User: The surface I want a nanobody to grip, on a CoA-binding domain-containing protein, sets acidic and basic side chains right beside a greasy patch. A binder has to answer the charges and cover the oil at once. Here are the sequences I'm starting from.

Target: MERDSCTDDDIRKIYTLKNIAVVGMSKNPDKAAHYVPRYLIDNGFNVIPVNPTATEILGRKCYPTLLDVPDTVDIVDVFRPSDQVLQVIEESVKIKPKVIWLQEGIHNLEAEDVARKAGIPIVVFNRCMLAEHQRLF
Starting nanobody: DVQLVESGGGLVQPGGSLRLSCAASESIDSDDFSAWYRQGPGEQRELVAVIAPSGKTRYADSVKGRFTISRDNAKNMVYLLMSNLRPEDTAVYYCNRFIVPPWGQGTQVTVSS

In silico complex, binder last:
Amino acid sequence: MERDSCTDDDIRKIYTLKNIAVVGMSKNPDKAAHYVPRYLIDNGFNVIPVNPTATEILGRKCYPTLLDVPDTVDIVDVFRPSDQVLQVIEESVKIKPKVIWLQEGIHNLEAEDVARKAGIPIVVFNRCMLAEHQRLF
Amino acid sequence: DVQLVESGGGLVQPGGSLRLSCAASESIDSDDFSAWYRQGPGEQRELVAVIAPSGKTRYADSVKGRFTISRDNAKNMVYLLMSNLRPEDTAVYYCNRFIVPPWGQGTQVTVSS
Repeated sequence: MERDSCTDDDIRKIYTLKNIAVVGMSKNPDKAAHYVPRYLIDNGFNVIPVNPTATEILGRKCYPTLLDVPDTVDIVDVFRPSDQVLQVIEESVKIKPKVIWLQEGIHNLEAEDVARKAGIPIVVFNRCMLAEHQRLF
Repeated sequence: DVQLVESGGGLVQPGGSLRLSCAASESIDSDDFSAWYRQGPGEQRELVAVIAPSGKTRYADSVKGRFTISRDNAKNMVYLLMSNLRPEDTAVYYCNRFIVPPWGQGTQVTVSS
């Protein structure tokens, strides 16, 4: 699976952003959609869970949609199958994050192009935010 | 706090050129993402160009081949060279950097026949 063209320096700079909305965040501790955001919380990031099936995850209020999030969102971190990413992107562009980050195994050329055309400056795909943070820090 | 100040706007005829500048009030990290946005009358603010810490650039489709983003880290400056300007490029242009608070006052570009 292809990865984006970001360099290590580009990725390091993204981690200066602190407000991360995690779409598809899971209550199940065995899933990446749980232990990756847990890692981010432990490393000082402000994680905002987004999942229509939960009201709280890891002690944090969980919102049904991105549009319900009252906080400033810098990064939208996506744990949805590649065939569901377009819908997430269409919501994300309305809140104008600086970064949309599609987790490992997730790549959708049409959705990524939609994000760029809607003015999202940075799209990262097929990378794990936990793995990249451990590798670079 | 670091503040961003945009300049270089003005009135220009279609086909003309302008160079916009974005100054930071103090030295900032040269490896930051920097971007230019614009906002036309009654429109949402839209991304025009991005330059990454690596130096890689990306442009909105509407400006590809006509606009060039660049930076001069020694002067804490980011630039937007706009060529072959069209009436639809009329907007207030804003620069933005990931490290700095969100928006300056912008600089008006008016392209009028």

How does the starting design handle that problem?

Advisor: The target's Lys13 sits in a helix beside two acids, Asp9 and Asp10, with Ile14, Leu17 and Ile122 supplying the grease. The binder's CDR1 brings Asp29 and Asp31 to Lys13 and lays Phe33 over the oily part. CDR2 adds Pro53, Ser54, Lys56 and Arg58, and CDR3 adds Phe98. Binder numbers simply count along the chain. All of these structures and outcomes are computed, not measured, so experiments could disagree.

User: Take Asp29Asn together with Ser54Thr. What do they do to the starting design?

Advisor: Asp29 forms a salt bridge with the target's Lys13. Ser54 touches Thr7 and hydrogen-bonds to Asp10 through both its side chain and its backbone. The predicted effect of the pair is strongly negative, so the starting design remains the running best. The model cannot place this variant reliably, which leaves no new contacts to read. Asn has no charge to offer Lys13, a likely part of the problem, but the two substitutions can't be separated.

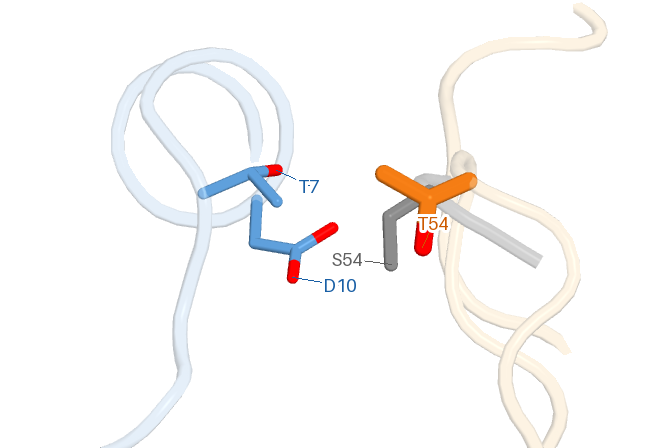
Ser54Thr modelled on the earlier design's pose, with the old side chain in gray, the new one in orange and the target's Thr7 and Asp10 in blue. These views use one predicted model apiece and draw its polar contacts as dashes; the text counts only contacts that most of the models share.

User: What about Pro53Lys on its own?

Advisor: Pro53, in CDR2, rests against the target's Asp10 and Lys13. Replacing it is expected to hurt badly, and the substitution is dropped. Again the predicted pose is too uncertain to show what Lys53 would touch. A plausible cause is that a second positive charge is unwelcome so close to Lys13, even with acids nearby.

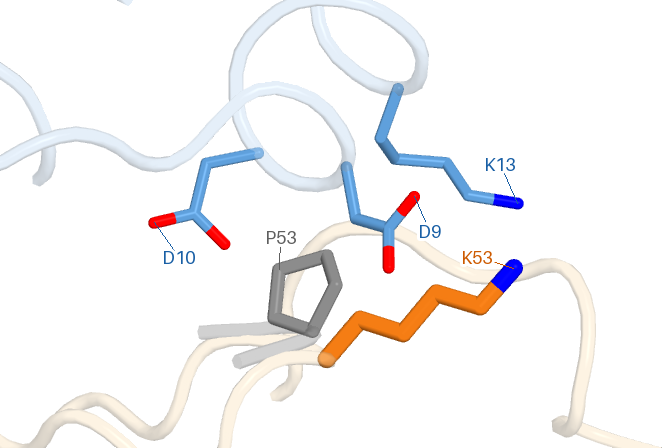
Pro53Lys modelled on the earlier design's pose, near the target's Asp9, Asp10 and Lys13.

User: Then try a greasy residue there: Pro53Ile, combined with Asp32Ser.

Advisor: Asp32 lies against Lys13 from CDR1, while Pro53 covers Asp10 and Lys13 as before. This variant, too, is predicted to be far worse than the running best, which stays unchanged. No trustworthy placement comes with it. Ile53 is nonpolar like proline but bulkier, and Ser32 gives up a negative charge near Lys13; either could matter, and the pair doesn't say which.

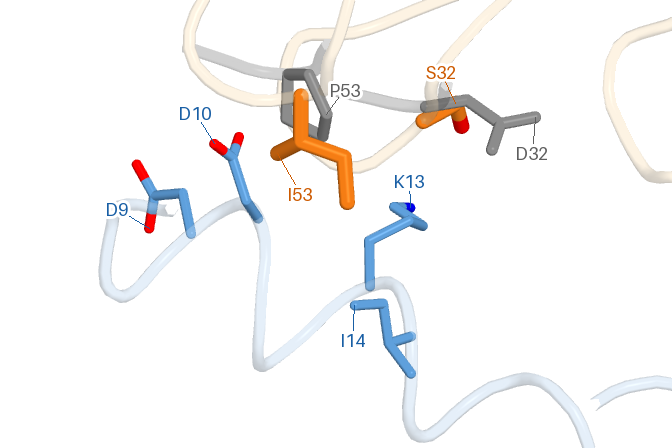
Asp32Ser and Pro53Ile modelled on the earlier design's pose, near the target's Asp9, Asp10, Lys13 and Ile14.

User: Next, Phe33Met with Lys56Phe.

Advisor: Phe33 spans Asp10, Lys13, Ile14 and Ile122 on the target, and the side chain of Lys56 hydrogen-bonds to the backbone of Ser5. Together the two substitutions have a large negative predicted effect and are not kept. The model gives no dependable pose. Phe56 cannot make the hydrogen bond that Lys56 made, and Met33 is not aromatic, but this variant cannot divide the blame.

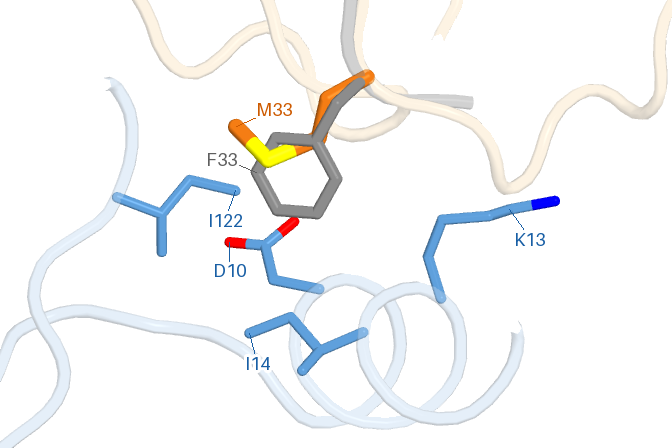
Phe33Met modelled on the earlier design's pose, near the target's Asp10, Lys13, Ile14 and Ile122.

User: Phe98Val shrinks a large aromatic in CDR3. How does that go?

Advisor: Phe98 reaches Leu17, Lys98, Val99 and Ile122 on the target. The predicted effect of the smaller residue is positive, so Phe98Val is carried forward as the running best. Val98 now touches Pro121, and its backbone hydrogen-bonds to Lys98. Nearby, Ile99 covers Leu17 and Asp32 gains a salt bridge with Lys13, though Pro53 loses Lys13 and Arg58 loses a hydrogen bond to the backbone of Pro121. Perhaps the smaller side chain lets its neighbors settle closer.

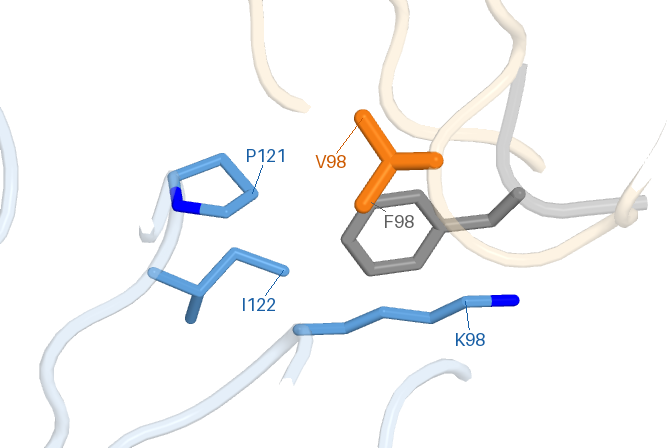
Phe98Val in its new pose, with the old binder overlaid, near the target's Lys98, Pro121 and Ile122.

User: From there, Pro53Glu with Val100Ala?

Advisor: In the running best, Pro53 leans on Asp10, and Val100 only grazes Lys98. The pair is expected to hurt severely and goes no further. Its pose can't be trusted, so the new contacts are unknown. Glu53 would place a negative charge beside Asp10, a reasonable suspect, although Val100Ala came along with it.

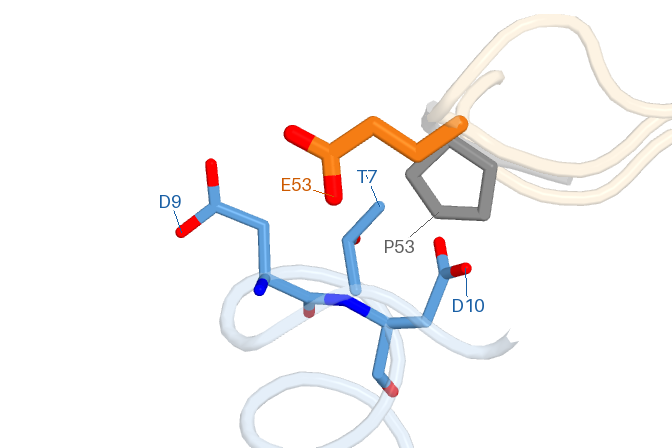
Pro53Glu in CDR2, near the target's Thr7, Asp9 and Asp10.

User: Val50Ile and Tyr59Trp both enlarge side chains in or near CDR2. What then?

Advisor: Val50 sits on the target's Pro121, whereas Tyr59 has no lasting contact with the target. The predicted effect is neutral, and the running best is left as it was. Ile50 holds the same place on Pro121, and Trp59 still finds nothing steady. Pro53 gains Asp9 and Lys13, and the side chain of Arg58 bonds to the backbone of Ile120, yet these extras bring no predicted benefit. The contacts don't explain why.

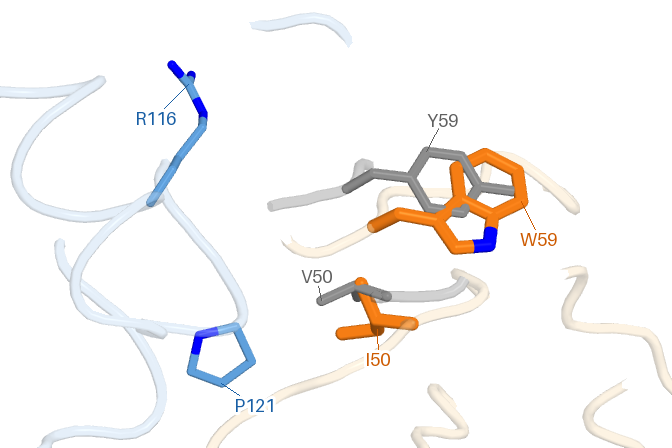
Val50Ile and Tyr59Trp, with the target's Arg116 and Pro121.

User: And Arg58Tyr?

Advisor: Arg58 now makes only marginal contact with Ser5 and Glu112, on a part of the target that also carries Arg116 and Lys117. Swapping it for tyrosine is expected to help, and Arg58Tyr joins Phe98Val in the running best. Tyr58 lies against Arg116, Tyr37 gains a side-chain hydrogen bond to the backbone of Gly119, and Pro53 regains Lys13. An uncharged aromatic probably suits this basic neighborhood better than another positive charge.

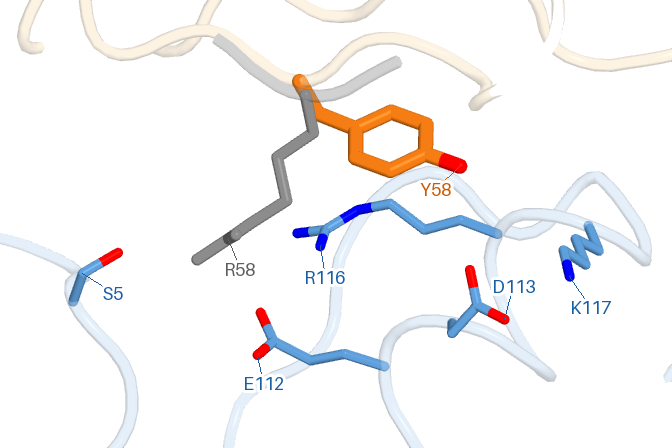
Arg58Tyr, near the target's Ser5, Glu112, Asp113, Arg116 and Lys117.

User: Now Ser54Val, by itself.

Advisor: Ser54 still touches Thr7 and hydrogen-bonds to Asp10 through side chain and backbone alike. Its loss has a severe negative effect in the predictions, so serine stays. There is no reliable pose for Val54. Valine is close to threonine in size but has no hydroxyl, so it cannot replace the side-chain bond to Asp10, which is the likeliest reason.

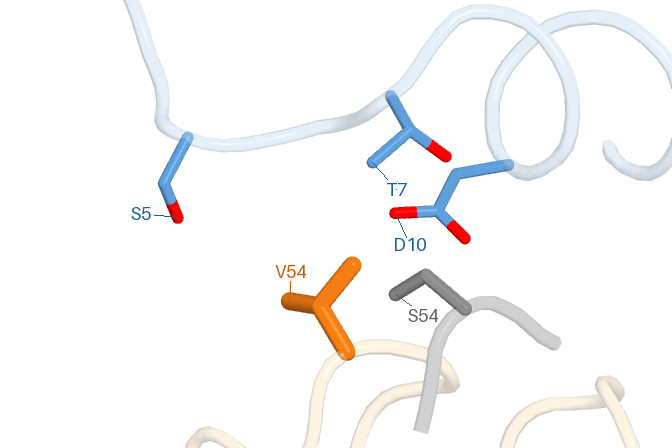
Ser54Val, near the target's Ser5, Thr7 and Asp10.

User: What if two tyrosines go in, Phe33Tyr and Ile99Tyr?

Advisor: Phe33 covers Asp10, Lys13, Ile14 and Ile122, while Ile99 covers Lys13 and Leu17. Both substitutions are rejected: the variant is predicted to be much worse. Curiously, new hydrogen bonds appear, from Tyr33 to the backbone of Asp10 and from Tyr99 to the backbone of Lys13, and Asp31 pairs with Lys13. Against that, Tyr33 no longer covers Ile14, Leu47 leaves Gly119, and Val98 loses its backbone bond to Lys98. Added polarity and bulk over a greasy patch may cost more than the new bonds return.

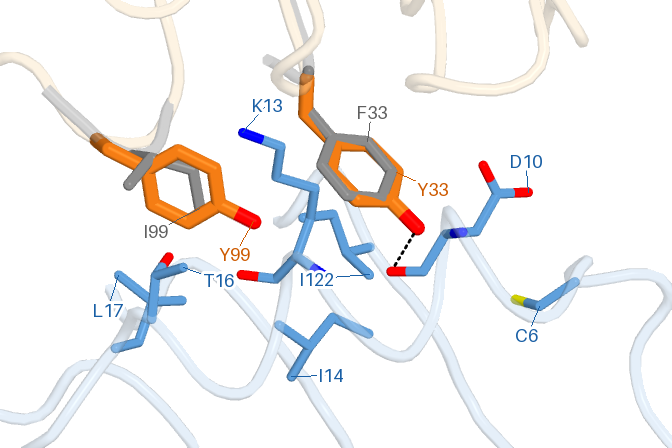
Phe33Tyr and Ile99Tyr, near the target's Cys6, Asp10, Lys13, Ile14, Thr16, Leu17 and Ile122.

User: Back to position 53, with Pro53His.

Advisor: Pro53 is resting on Asp10 and Lys13. Histidine there is expected to hurt a great deal, and proline is retained. His53 does meet Asp9 and Asp10, and its backbone hydrogen-bonds to Asp10, but contact with Lys13 disappears, as does the bond from Lys56 to the backbone of Ser5. The larger, polar ring may disturb its surroundings more than it contributes.

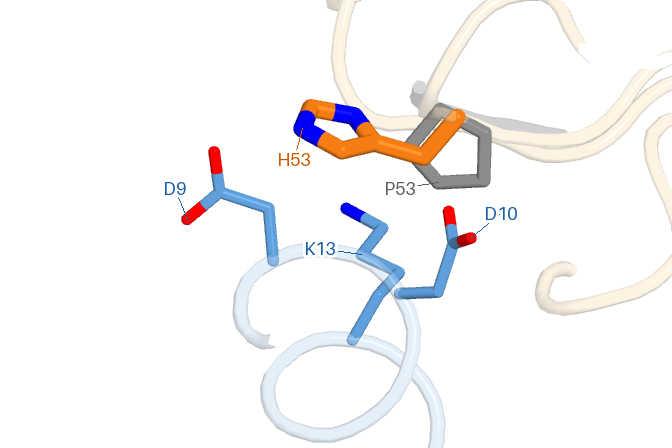
Pro53His, near the target's Asp9, Asp10 and Lys13.

User: Does position 58 need an aromatic? Consider Tyr58Val.

Advisor: Tyr58 lies on the target's Arg116. The predicted effect of valine is negative, so tyrosine remains in the running best. Val58 still touches Arg116, but the hydrogen bond from Tyr37 to the backbone of Gly119 is gone. A small aliphatic side chain presumably covers Arg116 less fully than an aromatic ring.

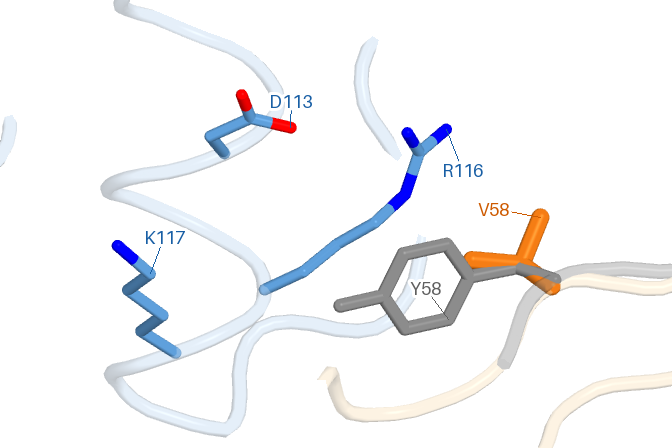
Tyr58Val, near the target's Asp113, Arg116 and Lys117.

User: And Phe33Met without any partner?

Advisor: Phe33 keeps its broad contact with Asp10, Lys13, Ile14 and Ile122. Methionine alone is expected to hurt badly, and it is set aside. This isolates the substitution: it is enough to do heavy predicted damage without Lys56Phe. The pose is again unreliable, but losing the aromatic ring over this mixed patch is a fair explanation.

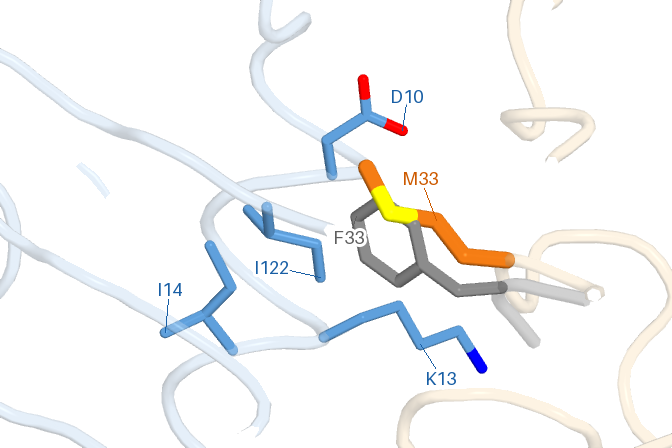
Phe33Met as a single substitution, near the target's Asp10, Lys13, Ile14 and Ile122.

User: How about reversing a charge with Asp32Arg?

Advisor: Asp32 touches Lys13 and forms a salt bridge with it. The reversal has a very large negative predicted effect, and Asp32 is kept. No dependable pose emerges. Like charges repel, so an arginine facing Lys13 is the obvious suspect.

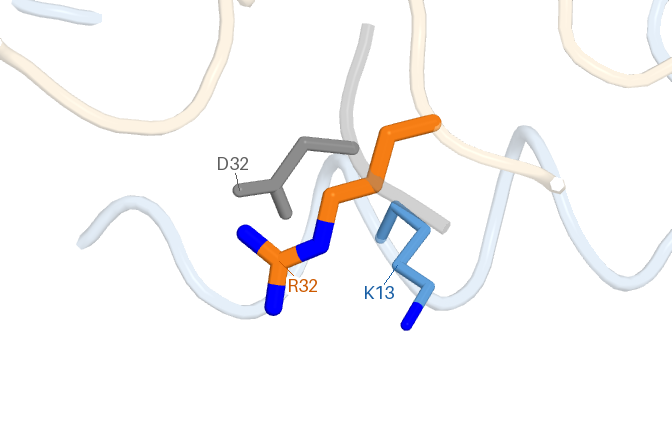
Asp32Arg, near the target's Lys13.

User: In CDR3, Ile99Thr plus Val100Leu?

Advisor: Ile99 covers Lys13 and Leu17, and Val100 merely brushes Lys98. The pair is expected to help, so both substitutions enter the running best beside Phe98Val and Arg58Tyr. Thr99 keeps the contacts with Lys13 and Leu17, and Leu100 still only brushes Lys98, while Asp32 loses its salt bridge with Lys13. Nothing in these contacts accounts for the gain, nor do they show which substitution brings it.

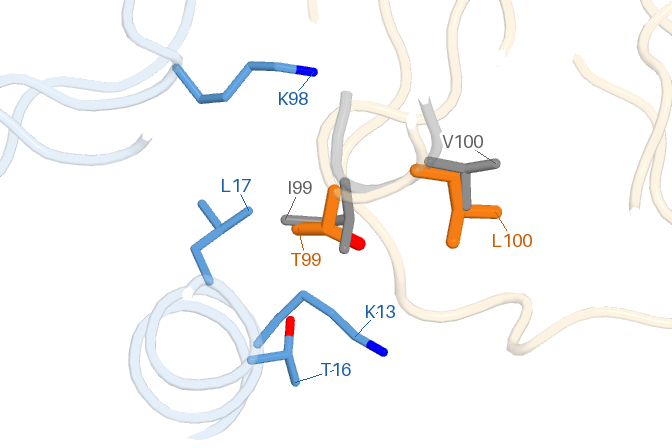
Ile99Thr and Val100Leu, near the target's Lys13, Thr16, Leu17 and Lys98.

User: Asp31Ser removes another acid from CDR1. What happens?

Advisor: Asp31 has only slight contact with Lys13 in the running best. The predicted effect is close to nil, and Asp31 stays. Ser31 makes the same slight contact, which suggests that the charge does little work here.

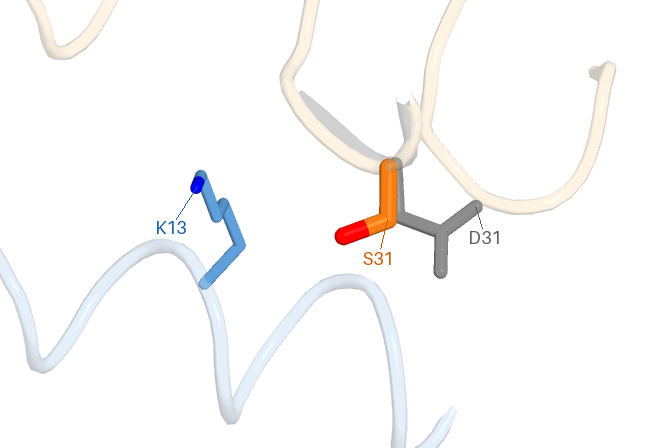
Asp31Ser, near the target's Lys13.

User: Finally, Ala52Gly with Val98Phe, which brings back the original aromatic.

Advisor: Ala52 barely meets Asp10, while Val98 touches Lys98 and Pro121 and bonds to Lys98 through its backbone. The variant is predicted to be far worse, and neither substitution is adopted. Phe98 returns to Leu17, Lys98, Val99 and Ile122, but Thr99 is displaced from both Lys13 and Leu17. The bulky ring probably crowds out its neighbor, though Ala52Gly may share the blame.

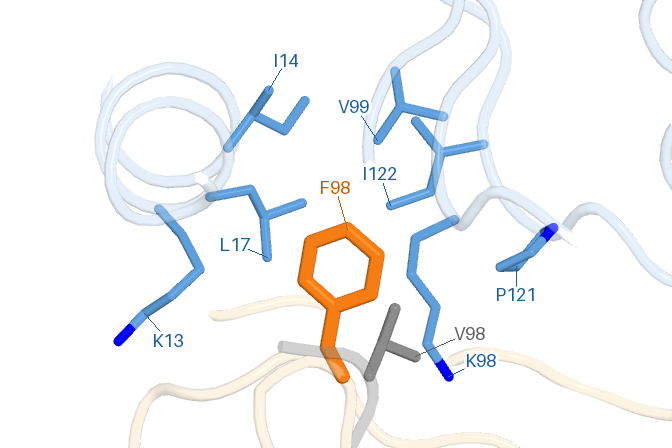
Val98Phe, near the target's Lys13, Ile14, Leu17, Lys98, Val99, Pro121 and Ile122.

User: So which design stands at the end?

Advisor: The one carrying Arg58Tyr, Phe98Val, Ile99Thr and Val100Leu, predicted to be far better than the start, with a confidently modelled interface.

Final nanobody: DVQLVESGGGLVQPGGSLRLSCAASESIDSDDFSAWYRQGPGEQRELVAVIAPSGKTYYADSVKGRFTISRDNAKNMVYLLMSNLRPEDTAVYYCNRVTLPPWGQGTQVTVSS

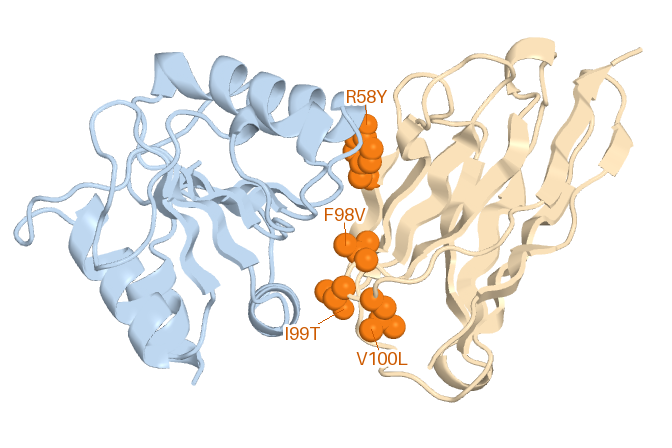
The whole final complex, with the target in pale blue, the binder in pale orange and the side chains that differ from the start as orange spheres.

User: What, then, does this target want from a binder?

Advisor: The predictions favor an aromatic, nonpolar Phe33 over Asp10, Lys13, Ile14 and Ile122; methionine fails alone, and tyrosine fails in company with Ile99Tyr. They favor compact Pro53 against Asp10 and Lys13, since lysine and histidine each fail alone, and isoleucine and glutamate fail in pairs. Ser54 looks valuable for its hydroxyl near Asp10, though threonine, tested only beside Asp29Asn, leaves open whether size matters too.

Around Lys13, the predictions favor keeping Asp29, with the caution that it was never tested alone, and avoiding a positive charge at position 32. Asp31 appears dispensable. Near Arg116, an aromatic at position 58 is favored over both arginine and valine. In CDR3, a small nonpolar residue at 98 is favored over phenylalanine, leaving room for residue 99 to reach Lys13 and Leu17. Threonine at 99 and leucine at 100 are favored only as a pair. Above all, a new contact is no guarantee of a better design: several variants gain hydrogen bonds or coverage and still gain nothing in the predictions.